# Designing a nanobody against a VOC domain-containing protein

The target is a VOC domain-containing protein from Pseudomonadota. Its site is a mostly helical surface, where an alanine-rich patch lies among acidic side chains and short loops.

Target sequence: MQLLDHVSISVPDIDLARPFYDAIMAALGAAKVYDRPTALGYGERCNANDTASTFLAVYLDPAEVGASKRHWCFKAASREQVDGFFEAGLATGGQSDGEPGLRPHYHDDYYGAFLVDPAGNRVEAVCHASVPASTS

Starting nanobody: QVQLVESGGGLVQAGGSLRLSCAASGSTFSDLFMGWYRQAPGKQRELVAAISAKGRIFYGDFVKGRFTISRGNAKNTVYLQMNSLSVEDTAVYYCAAFGRSKDSSTLTYWGQGTQVTVSS

Folding the sequences together gives this model.
Amino acid sequence: MQLLDHVSISVPDIDLARPFYDAIMAALGAAKVYDRPTALGYGERCNANDTASTFLAVYLDPAEVGASKRHWCFKAASREQVDGFFEAGLATGGQSDGEPGLRPHYHDDYYGAFLVDPAGNRVEAVCHASVPASTS
Amino acid sequence: QVQLVESGGGLVQAGGSLRLSCAASGSTFSDLFMGWYRQAPGKQRELVAAISAKGRIFYGDFVKGRFTISRGNAKNTVYLQMNSLSVEDTAVYYCAAFGRSKDSSTLTYWGQGTQVTVSS
Repeated sequence: MQLLDHVSISVPDIDLARPFYDAIMAALGAAKVYDRPTALGYGERCNANDTASTFLAVYLDPAEVGASKRHWCFKAASREQVDGFFEAGLATGGQSDGEPGLRPHYHDDYYGAFLVDPAGNRVEAVCHASVPASTS
Repeated sequence: QVQLVESGGGLVQAGGSLRLSCAASGSTFSDLFMGWYRQAPGKQRELVAAISAKGRIFYGDFVKGRFTISRGNAKNTVYLQMNSLSVEDTAVYYCAAFGRSKDSSTLTYWGQGTQVTVSS
């Protein structure tokens, strides 16, 4: 069962956040579902014929302070998408919170990367798929 | 300072093609994450395509294989080839570049924009 229908992140400056979220979501292959002066939406929204989709909302909140233990982790289809998430986010206003790589203390194939968005919110991308033996 | 100048916009019939160019001057071109954004009337600016300094390419979901971004580092130019255009692609297209200062701050540069109009 996919538990989450949607989650949200608050940012104090949506114009600063937009290039960051647009870039990392493009790297993960996530669709943009809306872009408003006060909100961005990514992923897929459910309807009567699709009850399993999930999406992320990014809301403008001028009072937002992003310093907490809360973070959101997004699924990636491949390790390449995790690498792209990290590179794109760093280029567009994010900061490293952990470079792409294996995290074997979670499981042998956990490949993740961690960023802090321009507002201080923590975001992660992870690929769980095992990788055939290769030289990469 | 990086300055970005777009060209190649214009009027085109639905189903047609255009090629946009963005000439960059100033800072080291090959160090920049560069992209194309668009803004239709009454809408916010949205990512169309981007290319990193290492050559990794990103597309907005609406592109669906119709557009191709490329970079000519020797000419400090980024290109957007747009095929199978529809009326929904009508917008001002902006070139953008993102760099890093020595203090890890993001430096963002925008061009003035070039109008693309797709008629039915």

All structures and binding effects described here are computed, and none has been measured in a laboratory. Residues are numbered sequentially along each chain, not by an antibody scheme.

In the starting model, all three of the nanobody's binding loops reach the target: CDR1 through Phe33, CDR2 through Ser52, Arg56 and Phe58, and CDR3 through Phe98 and Thr106. Its framework adds Gln44, Leu47 and Asp61.

Step 1. Against the starting design, the Ser52→Thr + Phe98→Leu variant loses heavily on predicted affinity. Ser52 hydrogen-bonds to the target's Glu87, while Phe98 rests against target Pro19 and Thr92. Threonine adds a methyl group and leucine gives up a broad ring, so either could spoil the fit, but the variant has no reliable modelled position to show which.

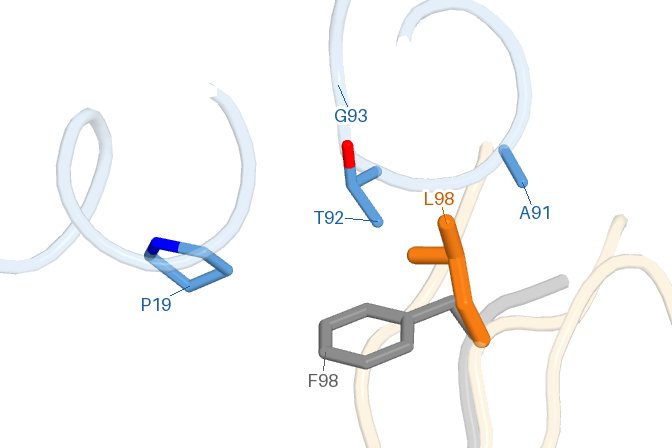
Phe98→Leu, overlaid on the earlier pose, with the old side chain gray, the new one orange and target Pro19, Ala91, Thr92 and Gly93 blue. The close-ups each come from a single predicted structure, whose polar contacts are dashed; some don't hold up in repeat predictions, and the text doesn't count them.

Step 2. Next comes Met34→Val + Ala53→Ser + Thr108→Val, and the prediction is greatly enhanced binding. Binder positions 34 in CDR1 and 108 in CDR3 make no lasting target contact before or after, and the new Ser53 in CDR2 only grazes target Glu87. The contacts do not explain so large a gain, though an effect on loop shape is possible. All three replacements carry forward.

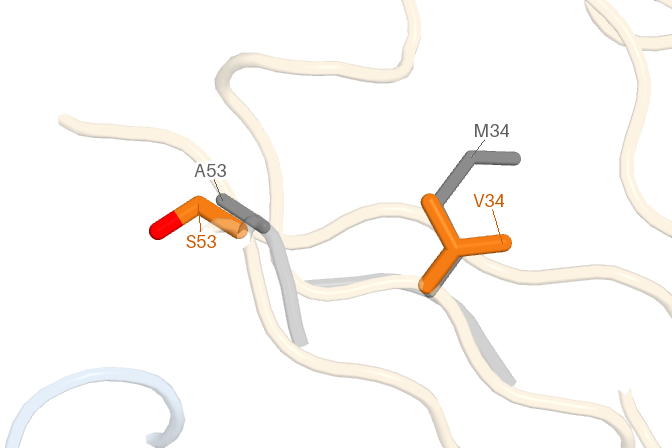
Ala53→Ser and Met34→Val, with no target residue near enough to draw.

Step 3. Compared with the best design so far, Phe33→Arg + Ser53→Arg + Thr106→Trp produces far looser predicted binding. Phe33 covers the target's Ala88, Ala91 and Thr92, a largely nonpolar patch that seems a poor home for arginine. Thr106 hydrogen-bonds to the backbone of target Gly93, where tryptophan may be too bulky. The variant finds no dependable pose, and the blame cannot be divided among the three.

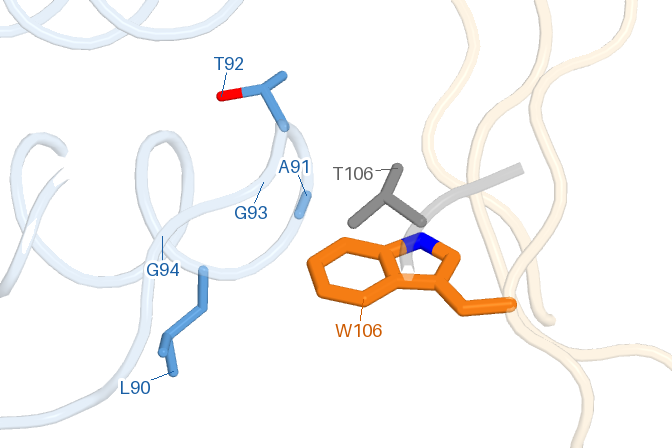
Thr106→Trp, overlaid on the earlier pose beside target residues Leu90 to Gly94.

Step 4. The thing to know about Arg56→Asn + Phe98→Gln is that it is predicted to weaken the interaction sharply. Arg56 forms salt bridges with target Glu80 and Glu87 and lies along Asp83 and Gly84. Asparagine lacks that charge and reach, while glutamine brings a polar amide to the spot beside target Pro19. Either may contribute, as the model cannot place this variant with confidence.

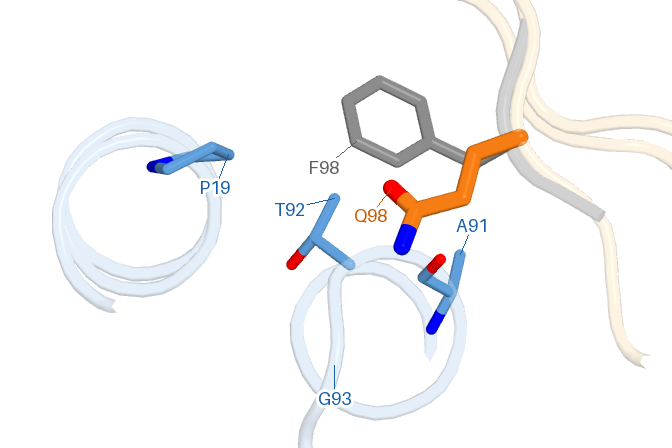
Phe98→Gln, overlaid on the earlier pose near target Pro19 and Thr92.

Step 5. As a result of Phe33→Pro + Arg56→Leu, computed affinity falls steeply. Proline removes the ring covering target Ala88 and Ala91 and may distort CDR1. Leucine keeps some of arginine's hydrocarbon surface but cannot pair with the target's glutamates. No trustworthy arrangement emerges to test these explanations.

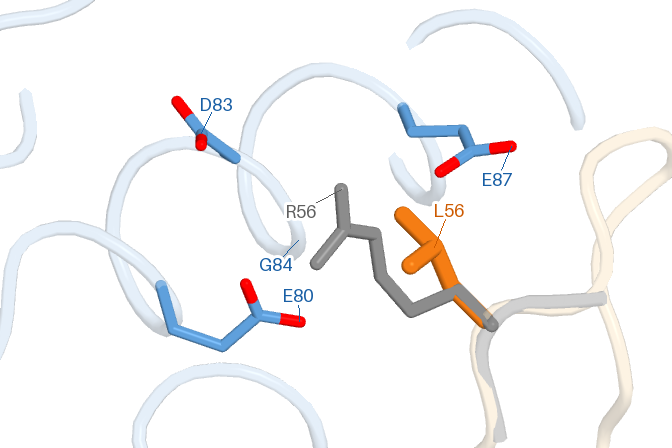
Arg56→Leu, overlaid on the earlier pose near target Glu80, Asp83, Gly84 and Glu87.

Step 6. Leu32→Arg + Ser52→Thr + Phe98→Leu makes the nanobody bind much worse in the prediction. It adopts a different pose, with Thr52 against target Asp13 and Leu98 against target Pro12 and Ala119. Position 32 in CDR1 has no steady partner either way. The two replacements shared with step 1 again accompany a loss of the original arrangement, suggesting that at least one of the old side chains helps hold it.

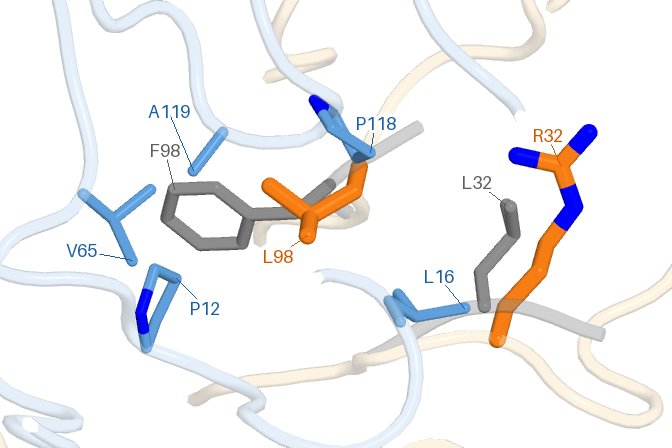
Phe98→Leu and Leu32→Arg, with the old binder overlaid on the new pose near target Pro12, Leu16 and Ala119.

Step 7. Against the best design so far, Ser52→Thr + Arg56→Ser loses by a wide margin on predicted affinity. Thr52 keeps the hydrogen bond and packing with target Glu87, and Ser56 hydrogen-bonds to it too. The binder's Phe33 and Phe58 even gain contacts with target Ala23 and Ala26, respectively. What disappears is Arg56's salt bridges and packing, which makes their loss the likelier cause: a neutral hydrogen bond seems a poor substitute on this acidic surface.

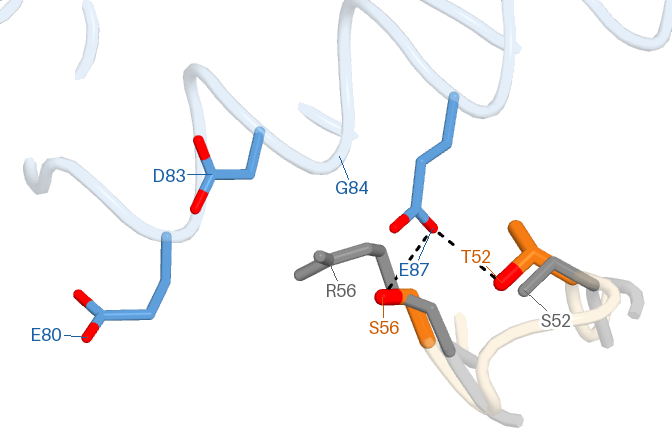
Arg56→Ser and Ser52→Thr beside target Glu80, Asp83, Gly84 and Glu87.

Step 8. Next comes Phe29→Ile + Arg56→Gly + Phe98→Leu, and the prediction is greatly reduced binding. Phe29 in CDR1 has no regular target contact to lose. Glycine, however, removes the whole side chain facing the target's acids, and leucine shrinks the one against target Pro19. Those two are the more natural suspects, although the variant's placement is uncertain.

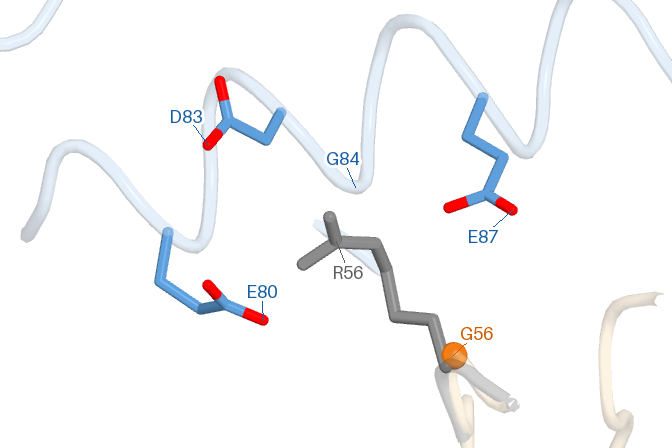
Arg56→Gly, overlaid on the earlier pose near target Glu80, Asp83, Gly84 and Glu87.

Step 9. Compared with the best design so far, Phe33→Leu + Phe58→Trp + Tyr59→Phe produces much looser modelled binding. Phe58 sits on target Ala27, Gly84 and Ala88, while its neighbour Tyr59 only brushes target Ala26. Such small residues let a ring lie close to the helices, so tryptophan may crowd them, and leucine at 33 may cover too little. All three new side chains are hydrophobic, yet no convincing pose results.

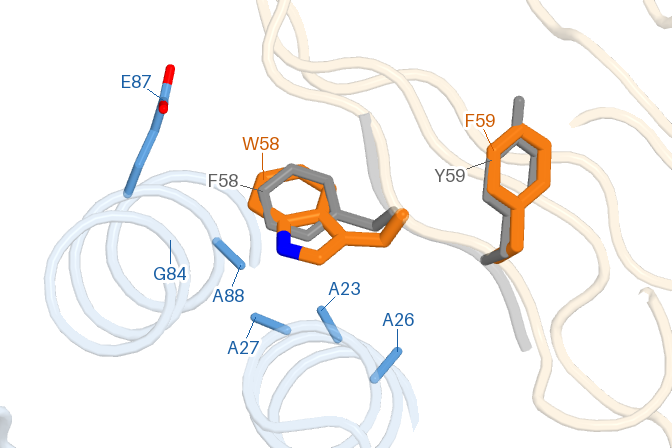
Phe58→Trp and Tyr59→Phe near target Ala26, Ala27, Gly84 and Ala88.

Step 10. Arg56→Lys + Arg100→Thr is expected to weaken the interaction severely. Arg100 in CDR3 hydrogen-bonds to the backbone of target Leu90 and Gly94, which threonine is probably too short to reach. Lysine preserves the charge at 56 but lacks arginine's flat head with its several hydrogen-bond donors. The variant has no clear docking position, so keeping that charge is apparently not enough when Arg100 changes too.

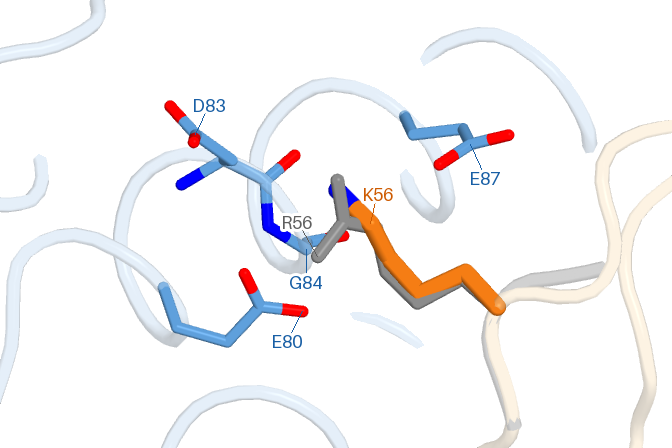
Arg56→Lys, overlaid on the earlier pose near target Glu80, Asp83, Gly84 and Glu87.

Step 11. As a result of Ser52→Arg + Phe58→Trp + Thr106→Val, predicted affinity drops sharply. Arginine could in principle pair with target Glu87, but it may not fit where serine does, especially with a larger ring at 58. Valine resembles threonine in shape but has no hydroxyl to offer the backbone of target Gly93. Without a reliable pose, these remain inferences.

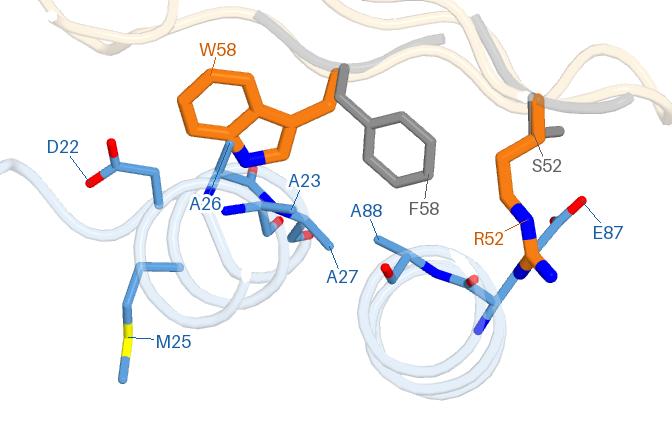
Phe58→Trp and Ser52→Arg, overlaid on the earlier pose near target Ala26, Ala27, Glu87 and Ala88.

Step 12. Phe29→Ile + Leu32→Met makes the nanobody bind better in the prediction. Neither CDR1 position holds a steady contact with the target before or after, so direct contacts do not account for the gain. Both stay hydrophobic and may adjust how the loop supports Phe33. The pair carries forward.

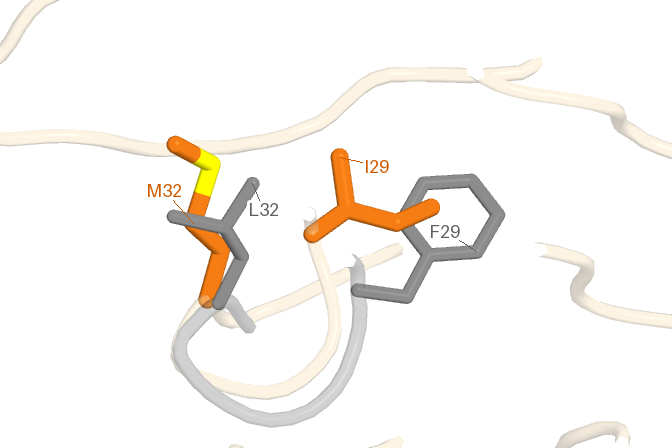
Phe29→Ile and Leu32→Met, with no target residue near enough to draw.

Step 13. Against the updated best design so far, Arg56→Gly + Phe98→Leu + Arg100→Tyr loses heavily on computed affinity. Arg56, whose salt bridge is now with target Glu87 alone, gives way to a glycine with no stable contact. Leu98 moves to target Glu87 and Leu90, and Tyr100 leans on Leu90 without arginine's hydrogen bond. As the pose shifts, the binder's unchanged Phe33, Gln44 and Leu47 lose touch with target Thr92, Asp35 and Asp22, respectively.

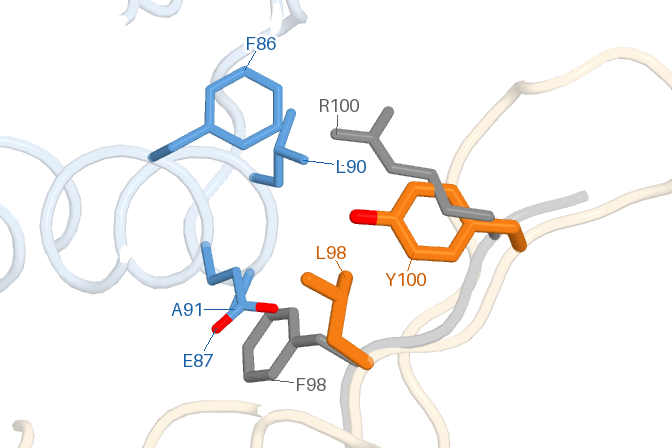
Phe98→Leu and Arg100→Tyr, with the old binder overlaid on the new pose near target Phe86, Glu87, Leu90 and Ala91.

Step 14. For Ser52→Thr + Arg56→Gly + Thr106→Ser, the prediction is much reduced binding. The nanobody sits differently: Thr52 and the backbone of Gly56 hydrogen-bond to target Glu80, leaving Glu87, and the backbone of Ser106 bonds to target Glu99, leaving Gly93. These new polar contacts apparently do not make up for the old ones.

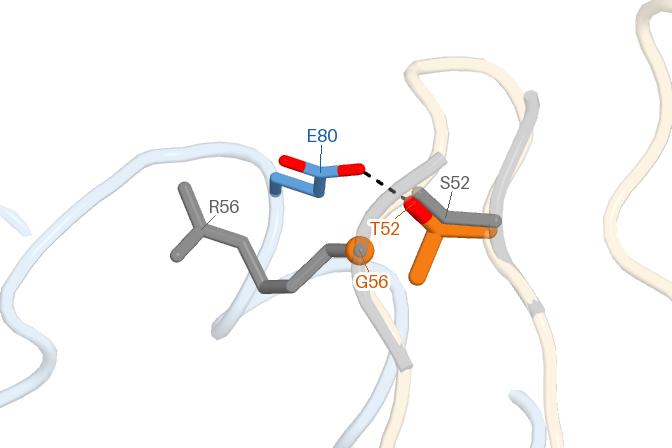
Arg56→Gly and Ser52→Thr, with the old binder overlaid on the new pose near target Glu80.

Step 15. Compared with the best design so far, Arg56→Gln + Phe98→Tyr produces far looser predicted binding. Glutamine is long and polar but cannot form a salt bridge with target Glu87. Tyrosine keeps the ring that meets target Pro19 and Thr92 but adds a hydroxyl that needs room and a partner. The pose is unresolved, and the two effects cannot be separated.

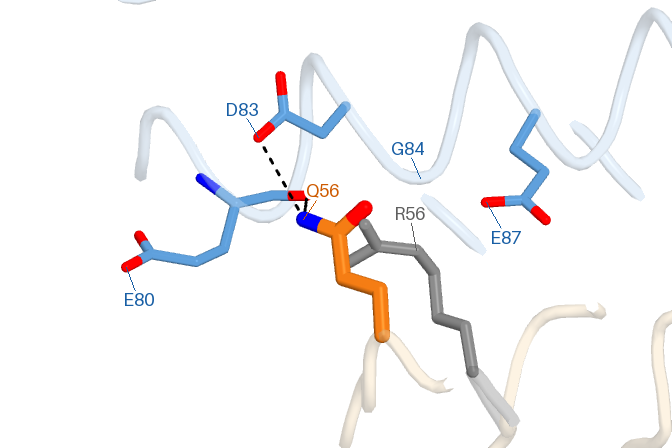
Arg56→Gln beside target Glu80, Asp83, Gly84 and Glu87.

The best design overall combines steps 2 and 12: Phe29→Ile + Leu32→Met + Met34→Val + Ala53→Ser + Thr108→Val. It is predicted to bind far better than the start, and its interface is modelled with confidence.

Final sequence: QVQLVESGGGLVQAGGSLRLSCAASGSTISDMFVGWYRQAPGKQRELVAAISSKGRIFYGDFVKGRFTISRGNAKNTVYLQMNSLSVEDTAVYYCAAFGRSKDSSTLVYWGQGTQVTVSS

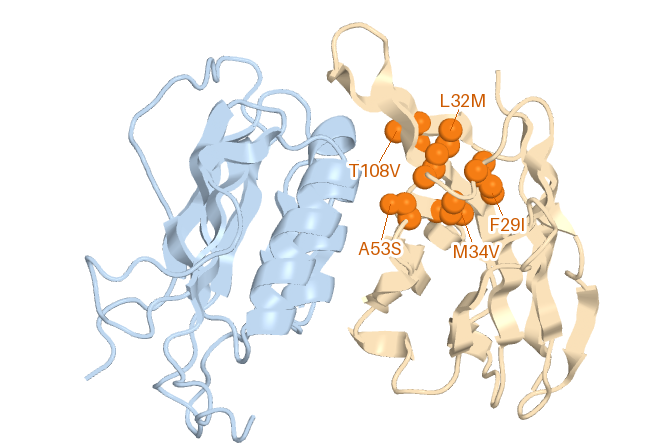
The whole final complex, with the target pale blue, the binder pale orange and the side chains that differ from the start as orange spheres.

For this target, the predictions favor phenylalanine at binder positions 33, 58 and 98, covering the alanine-rich helices and target Pro19. Facing target Glu87, they favor a small hydrogen-bonding Ser52 and a long, positive Arg56, with Lys54 packed alongside. The binder's Arg100 and Thr106 supply hydrogen bonds to the target backbone, and its Gln44, Leu47 and Asp61 extend the interface onto the framework.

The predictions disfavor combinations that replace Arg56, resize those rings or make them polar, or alter the hydrogen-bonding side chains, although none of these changes is tested alone. They favor keeping the main contacts intact and making modest replacements around them, such as hydrophobic swaps at CDR1 positions that do not themselves hold the target.